# Shaping a nanobody against Pseudomonas immunity protein 50

The target, immunity protein 50 of a Pseudomonas polymorphic toxin system: MKHWNDLDGTIFFNKLFKQPVEIGKAYIHSLRIENDNNDLGIGFDIPEFPECLPEKWKDKGYNACRIGLTCSEISDLKIINLPIREVFLITIKQENEYFFLAAKSKNASIEFKTRWLSLSGPSVYMNCPGPEDYDWSDEI

The starting binder, a nanobody: QVQLQESGGGLVQAGGSLRLSCAVSGITVIFNENYWYRQAPGKQRELVAIINQDGNRQYADSAKGRFTISRDNTKNTVYLQMDNLKPEDTAVYYCNAKLFYLSYWGQGTQVTVSS

The two are predicted to dock like this:
Amino acid sequence: MKHWNDLDGTIFFNKLFKQPVEIGKAYIHSLRIENDNNDLGIGFDIPEFPECLPEKWKDKGYNACRIGLTCSEISDLKIINLPIREVFLITIKQENEYFFLAAKSKNASIEFKTRWLSLSGPSVYMNCPGPEDYDWSDEI
Amino acid sequence: QVQLQESGGGLVQAGGSLRLSCAVSGITVIFNENYWYRQAPGKQRELVAIINQDGNRQYADSAKGRFTISRDNTKNTVYLQMDNLKPEDTAVYYCNAKLFYLSYWGQGTQVTVSS
């Protein structure tokens, strides 16, 4: 998969950007694991910001964009060296009826297989970065 | 403050129908993902149906062609229509709503299908 726009759940996402948004750099701000139902939620900041804002988001000083992925029937979850404040490179591969997600940073990784995958959000907010925060130009 | 309340469970004969309802408060159903799960005695909880934020529906193989998930945005309610019920469908049914990194559960409603 090449673009966030290629996922299910993207009707609202597609309205916010003039061009398809490539899957690539992201900051992982949250991870939810539910063992009872083999479910995983993962939240990203992405470097892109919506160009076509809905009225309620205009003129609020928002400068950052978040998306989420909800993943159902996950397996083979591997997590190395989290939590961490680094930029990850995200890849999503579809084979048959399954998706394989990999998120890799300089020092950390998340990998898993999921049957169902949907984009949630996006949302926007005011980010106020500190001196030790990640930078989108950081090497991965 | 987010609450999910299931209703509509009960006893039904095989071949019959039931409609489960999940009243949602504290969040708007149109912008999140809604799920039905079920758990039979001695078995793992299993996914039954998904409706995502775009309204796309997905079903477990055991539910395809017999069950329909839907939602009513004016009533902030999620439904599971269950047709041609079989004894194997006997379980506690749970509604679930996911918003990003958060997951909210109802308390469950019992469905019992007699032969």

The target site is mostly strands, carrying Arg32, Asp39, Thr70, Trp116 and Ser118 through Ser120, with Asp8, Gly9 and Asn37 in loops. Numbering is sequential along each chain, not by antibody convention. Every structure and binding outcome here is computed rather than measured.

## CDR2 and the target's Asp8 loop

Problem: How would Asp54 to Leu and Tyr59 to Ile, both in CDR2, change the binder's engagement with the target?

Solution: They greatly weaken predicted engagement. Asp54 hydrogen-bonds to the target backbone at Gly9, Thr10 and Ile11, which a leucine side chain cannot do, while Tyr59 only grazes target Trp116. That points toward Asp54, but the mutations come together and the candidate has no reliable pose.

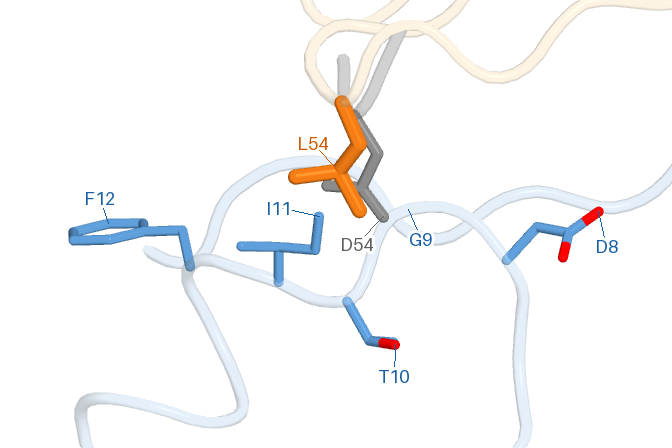
Asp54 to Leu, overlaid on the parent's pose near target Asp8 through Phe12, with the old side chain gray, the new orange and target residues blue. In every panel, a dashed line is a polar contact in that particular model; the description keeps to bonds found in a majority of the models.

Problem: Should Gln53 to Glu, in CDR2, be considered a downgrade from the parent sequence?

Solution: Yes, a large predicted downgrade. Gln53 hydrogen-bonds to the target backbone at Gly9, Leu119 and Gly121. Glutamate keeps the shape but trades a hydrogen-bond donor for a negative charge, plausibly a poor match for backbone carbonyls. No dependable pose emerges to check this.

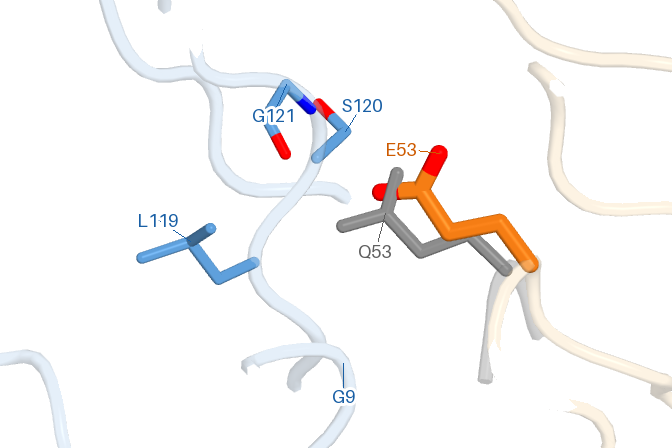
Gln53 to Glu, overlaid on the parent's pose near target Gly9, Leu119 and Gly121.

Problem: Classify binding after Gln58 to Lys, in CDR2: increased, decreased or unchanged?

Solution: Increased, in the prediction. Lysine rests against target Trp116 as glutamine does, and adds a salt bridge to target Asp8, the likely benefit. Binder Arg45 also meets target Asn37, and Phe100 gains a backbone hydrogen bond to target Ser120. This candidate becomes the parent sequence.

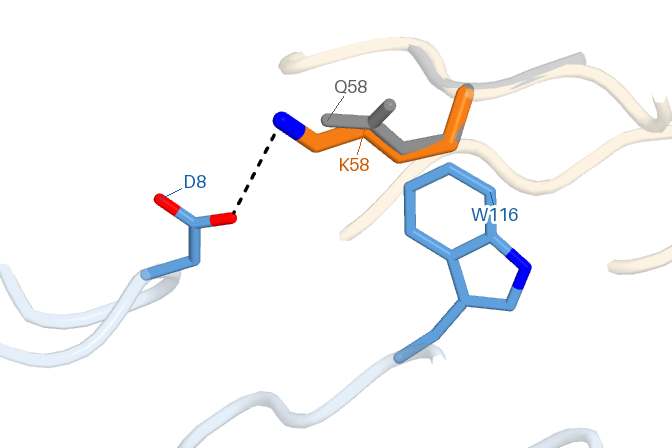
Gln58 to Lys beside target Asp8 and Trp116.

Problem: How's binding affected by Gln53 to Val with Tyr59 to Ser?

Solution: Negatively, as modelled. Valine still touches target Gly9 but loses glutamine's hydrogen bonds to the target backbone. Position 59 skims target Trp116 either way, so those missing bonds are the likelier cause.

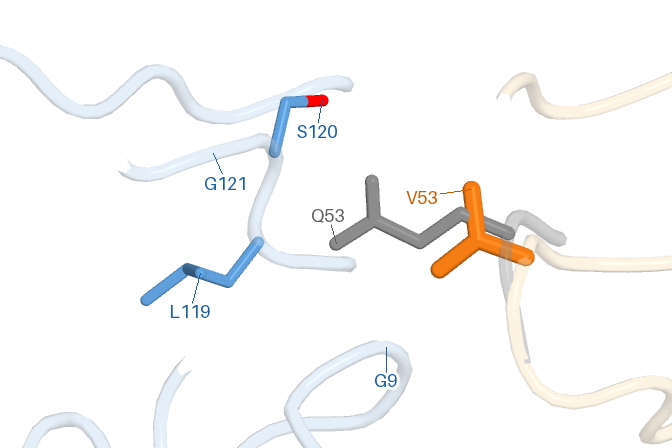
Gln53 to Val beside target Gly9, Leu119 and Gly121.

## The strand face and its edges

Problem: If the parent sequence acquires Glu33 to Ser in CDR1, Ile50 to Leu in CDR2 and Lys98 to Leu in CDR3, which way would binding move?

Solution: Sharply downward, by prediction. Serine loses Glu33's hydrogen bonds to target Thr70 and Ser118. Leu98 still meets Thr70 but cannot form lysine's salt bridge with target Asp39, while position 50 stays against target Trp116. Either polar loss could matter.

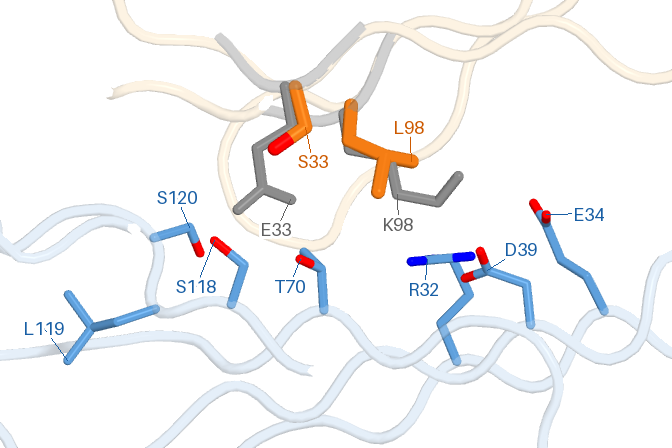
Lys98 to Leu and Glu33 to Ser beside target Asp39, Thr70 and Ser118.

Problem: How would Asn52 to Lys, in CDR2, with Lys98 to His change engagement?

Solution: They weaken modelled engagement severely, leaving the binder's placement uncertain. In the parent sequence, Asn52 only brushes target Asp8, Gly9 and Ser118. Histidine, shorter and mostly neutral, probably cannot replace Lys98's salt bridge, though neither mutation is isolated.

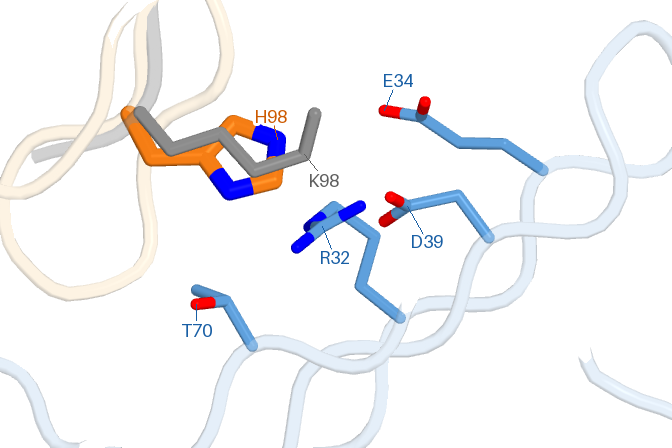
Lys98 to His, overlaid on the parent's pose near target Arg32, Asp39 and Thr70.

Problem: Is Lys98 to Arg alone a downgrade?

Solution: Yes, a steep one in the prediction. Arginine keeps the bridge to target Asp39, remains near the like-charged target Arg32, and adds a hydrogen bond to target Ser72. However, binder Tyr37 loses its hydrogen bond to target Asn37, and Arg45 its packing there. The bulkier group may disturb the neighbouring fit.

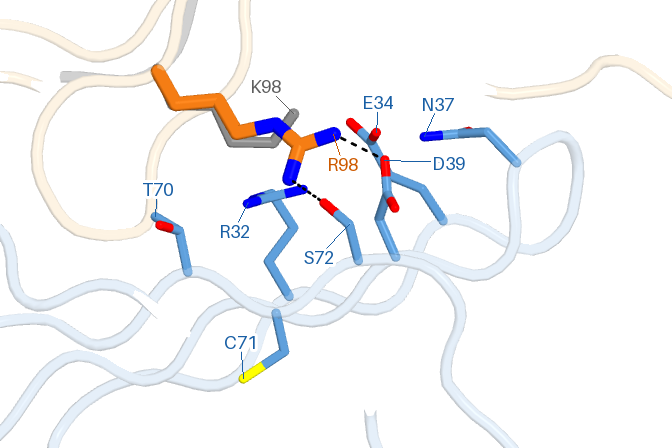
Lys98 to Arg beside target Arg32, Asn37, Asp39 and Ser72.

Problem: Classify binding after Asn52 to Ser, Asp54 to Ser and, in CDR3, Phe100 to Ser: increased, decreased or unchanged?

Solution: Greatly decreased, as computed. Phe100 lies against target Ser120, Gly121 and Ser123, a surface serine is probably too small to cover. Asp54's hydrogen bonds are also at risk, but the candidate yields no trustworthy structure to inspect.

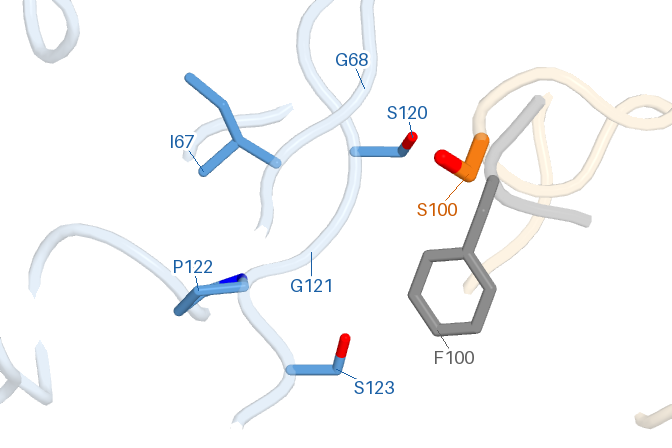
Phe100 to Ser beside target Ser120 through Ser123.

Problem: How's binding affected by Lys98 to Thr?

Solution: Very negatively, the prediction says. Short, neutral threonine loses the bridge to target Asp39 and scarcely reaches target Arg32 or Thr70. Phe100's backbone hydrogen bond also goes, and new packing of binder Leu47 against target Trp116 does not compensate. Together with arginine, this suggests position 98 needs both lysine's charge and its shape.

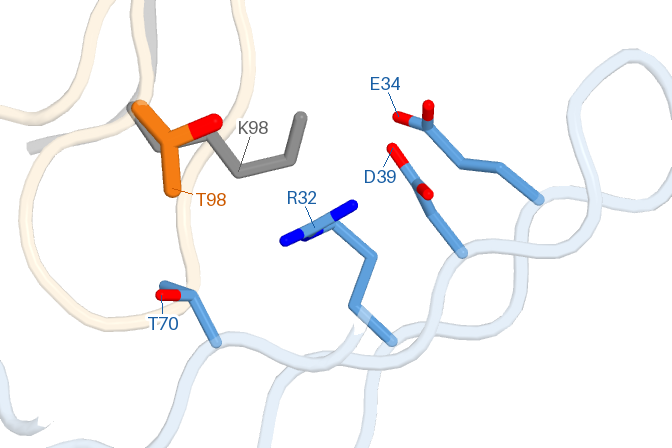
Lys98 to Thr beside target Arg32, Asp39 and Thr70.

Problem: Suppose CDR3 acquires Tyr101 to Gln and Leu102 to Pro. Which way would binding move?

Solution: Downward, as modelled. Gln101 keeps the backbone hydrogen bond to target Arg32 and contact with Ser30, but exchanges tyrosine's packing against target His29 and Gly43 for Ile42. Proline loses leucine's faint touch on Arg32 and may constrain the loop. Binder Arg45's packing and Phe100's backbone bond disappear too.

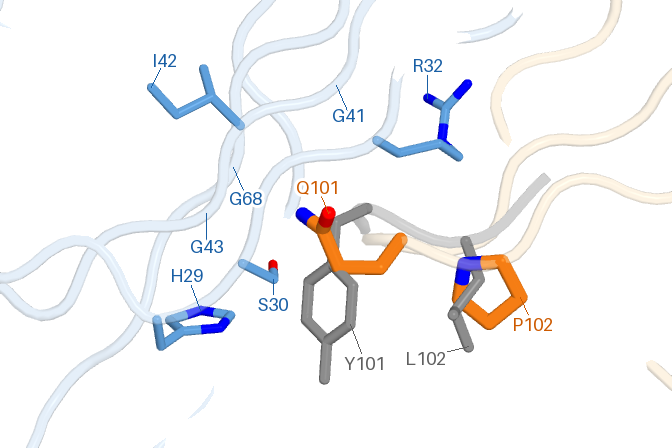
Tyr101 to Gln and Leu102 to Pro beside target His29, Ser30, Arg32 and Ile42.

## Around target Asp8, Ile11 and Trp116

Problem: How would Glu33 to Arg, Asp54 to Pro and Lys58 to Arg change engagement?

Solution: Predicted engagement weakens greatly, with no convincing pose. Arg33 reverses the charge facing target Thr70 and Ser118, and proline removes Asp54's hydrogen-bonding group. Arg58 preserves the charge facing target Asp8, making it the least obvious suspect.

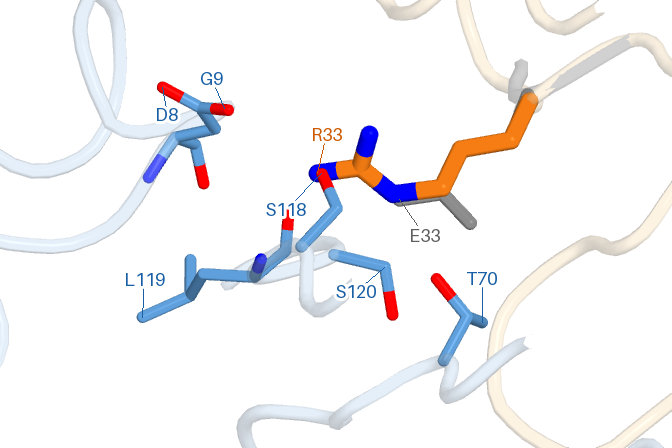
Glu33 to Arg, overlaid on the parent's pose near target Thr70 and Ser118.

Problem: Should Lys58 to Arg by itself count as a downgrade?

Solution: No, essentially a lateral move in the prediction. Arginine likewise bridges to target Asp8 and rests on Trp116, so either long cation seems suitable. Binder Asn52 and Asn56 gain hydrogen bonds to Asp8, perhaps offset by Asp54's negative charge now lying near it. The parent sequence keeps lysine.

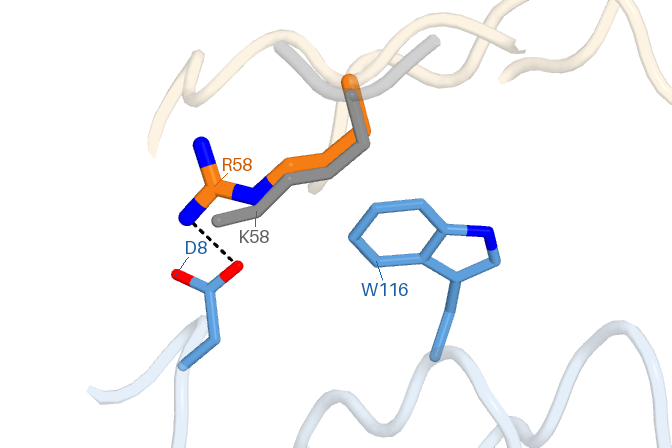
Lys58 to Arg beside target Asp8 and Trp116.

Problem: Is binding increased, decreased or unchanged by Asp54 to Ile with Ser103 to Trp, in CDR3?

Solution: Heavily decreased, by prediction. Isoleucine lacks Asp54's polar group, and tryptophan puts a large ring where serine fits against target Arg32 and hydrogen-bonds to Glu34. Either could be responsible, and the pose is too uncertain to say.

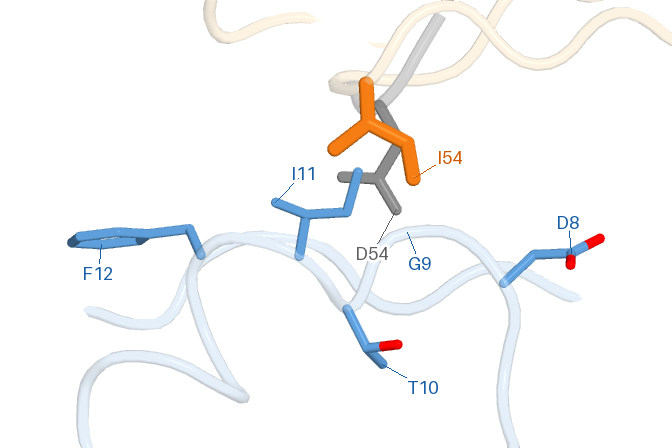
Asp54 to Ile, overlaid on the parent's pose near target Gly9, Thr10 and Ile11.

## CDR1 and its neighbouring loops

Problem: How's binding affected by Phe31 to Tyr and Asn32 to Ser, in CDR1?

Solution: Positively, as computed. Neither position touches the target consistently, before or after. Framework Leu47 gains packing against target Trp116, but contacts at the mutated positions do not explain the result. Both mutations are carried forward.

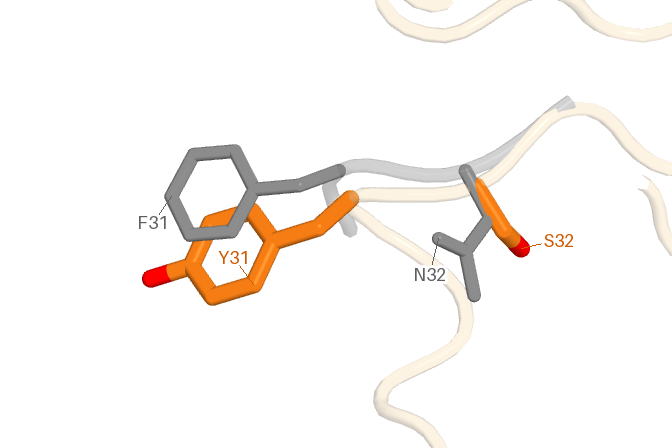
Phe31 to Tyr and Asn32 to Ser, with no target residue near enough to draw.

Problem: If the parent sequence acquires Glu33 to Gln plus, in CDR2, Asn52 to Leu and Asn56 to Lys, where would binding go?

Solution: Upward, the prediction says. Both asparagines only graze target Asp8, whereas Leu52 and Lys56 pack against it and Lys56 adds a salt bridge. Gln33 keeps the hydrogen bond to target Thr70 and swaps Ser118 for the Leu119 backbone, possibly because an amide can also donate.

Elsewhere, Tyr101 adds packing against target Gly41 and Ile42, and Trp105 hydrogen-bonds to target Glu34. Tyr37 loses its hydrogen bond to target Asn37, and Gln53 its hold on target Ser120 and Gly121. The mutations share the credit, and all enter the parent sequence.

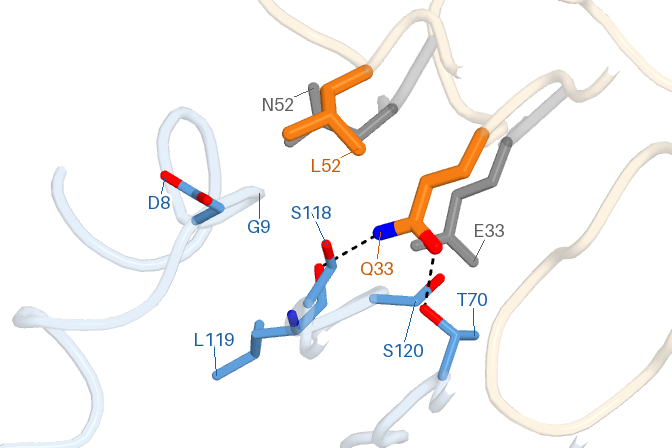
Glu33 to Gln and Asn52 to Leu beside target Asp8, Thr70, Ser118 and Leu119.

Problem: How would Tyr35 to Gln in CDR1, Asp54 to Asn in CDR2 and Leu99 to Phe in CDR3 change engagement?

Solution: They greatly weaken modelled engagement. Gln35 hydrogen-bonds to target Ser72, which tyrosine only brushes. Asn54 just packs against target Ile11, as Asp54 now does, and Phe99 loses leucine's slight touch on target Ser120. Gln33 trades its bonds with target Thr70 and Leu119 for Ser118, and Gln53 slips off target Gly9, so the cost may be indirect.

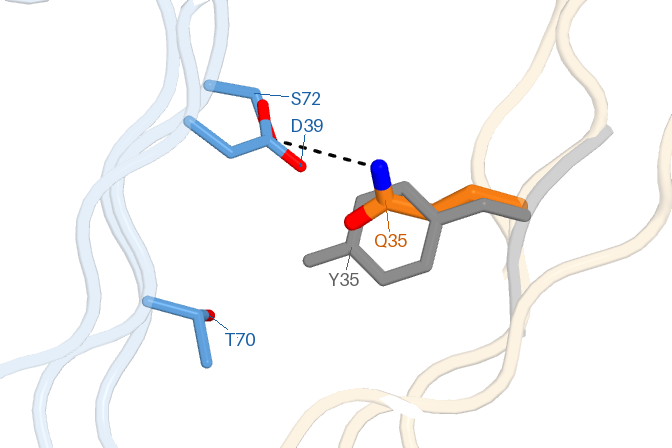
Tyr35 to Gln beside target Asp39, Thr70 and Ser72.

Problem: Is a candidate with Asp54 to Phe, Lys58 to Ser and Tyr101 to Gln a downgrade?

Solution: Yes, a predicted downgrade. Ser58 loses the bridge to target Asp8 and most contact with Trp116, a plausible cause. Other changes look milder: Phe54 packs against target Ile11 and Phe12, and Gln101 gives up target His29 but hydrogen-bonds to Ser30. Added packing by binder Leu52 and Phe100 does not compensate.

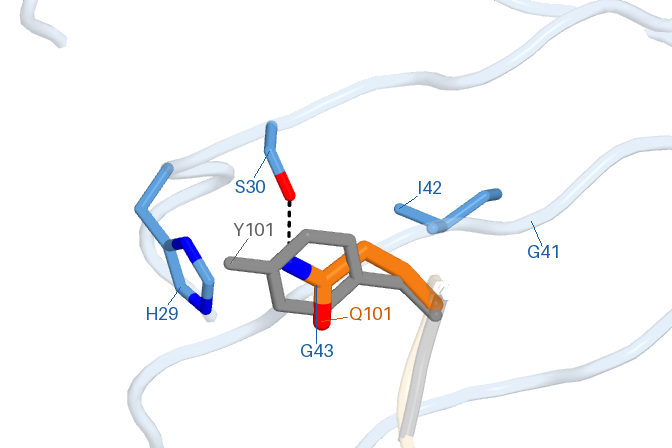
Tyr101 to Gln beside target His29, Ser30 and Gly41 through Gly43.

## The whole interface

The best design overall: QVQLQESGGGLVQAGGSLRLSCAVSGITVIYSQNYWYRQAPGKQRELVAIILQDGKRKYADSAKGRFTISRDNTKNTVYLQMDNLKPEDTAVYYCNAKLFYLSYWGQGTQVTVSS

It carries Phe31 to Tyr, Asn32 to Ser, Glu33 to Gln, Asn52 to Leu, Asn56 to Lys and Gln58 to Lys. Its predicted binding is far better than the starting design's, and its interface is modelled with confidence.

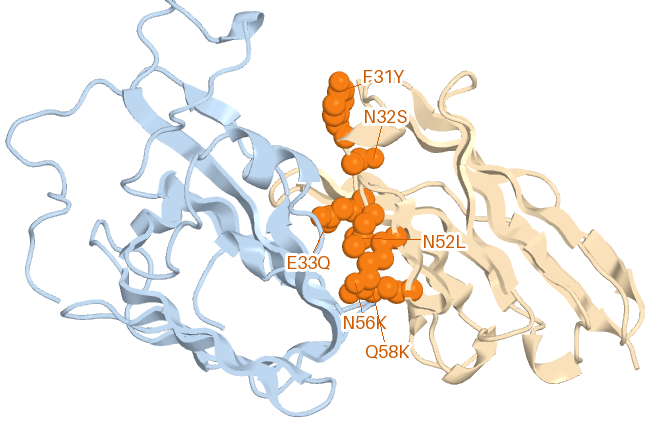
The final complex, with the target pale blue, the binder pale orange and side chains that differ from the start as orange spheres.

The predictions favor positive charge around target Asp8: lysine or arginine at binder position 58, apparently supported by Lys56 and Leu52. Binder Leu47 and Ile50 provide hydrophobic cover for target Trp116. Neutral hydrogen-bonding side chains appear to suit the backbone at target Leu119, which both Gln33 and Gln53 reach.

In CDR3, they favor lysine specifically at 98, facing target Asp39. Aromatic Phe100 and Tyr101 seem worth keeping for their packing, as does small, polar Ser103 by target Glu34, though these change only alongside other mutations. Framework Tyr37, Arg45 and Trp105 complete the interface around target Asn37.

The predictions argue most directly against glutamate at 53 and arginine or threonine at 98. Every candidate that replaces Asp54 or shortens Lys58 also fares worse, although other mutations always accompany those changes.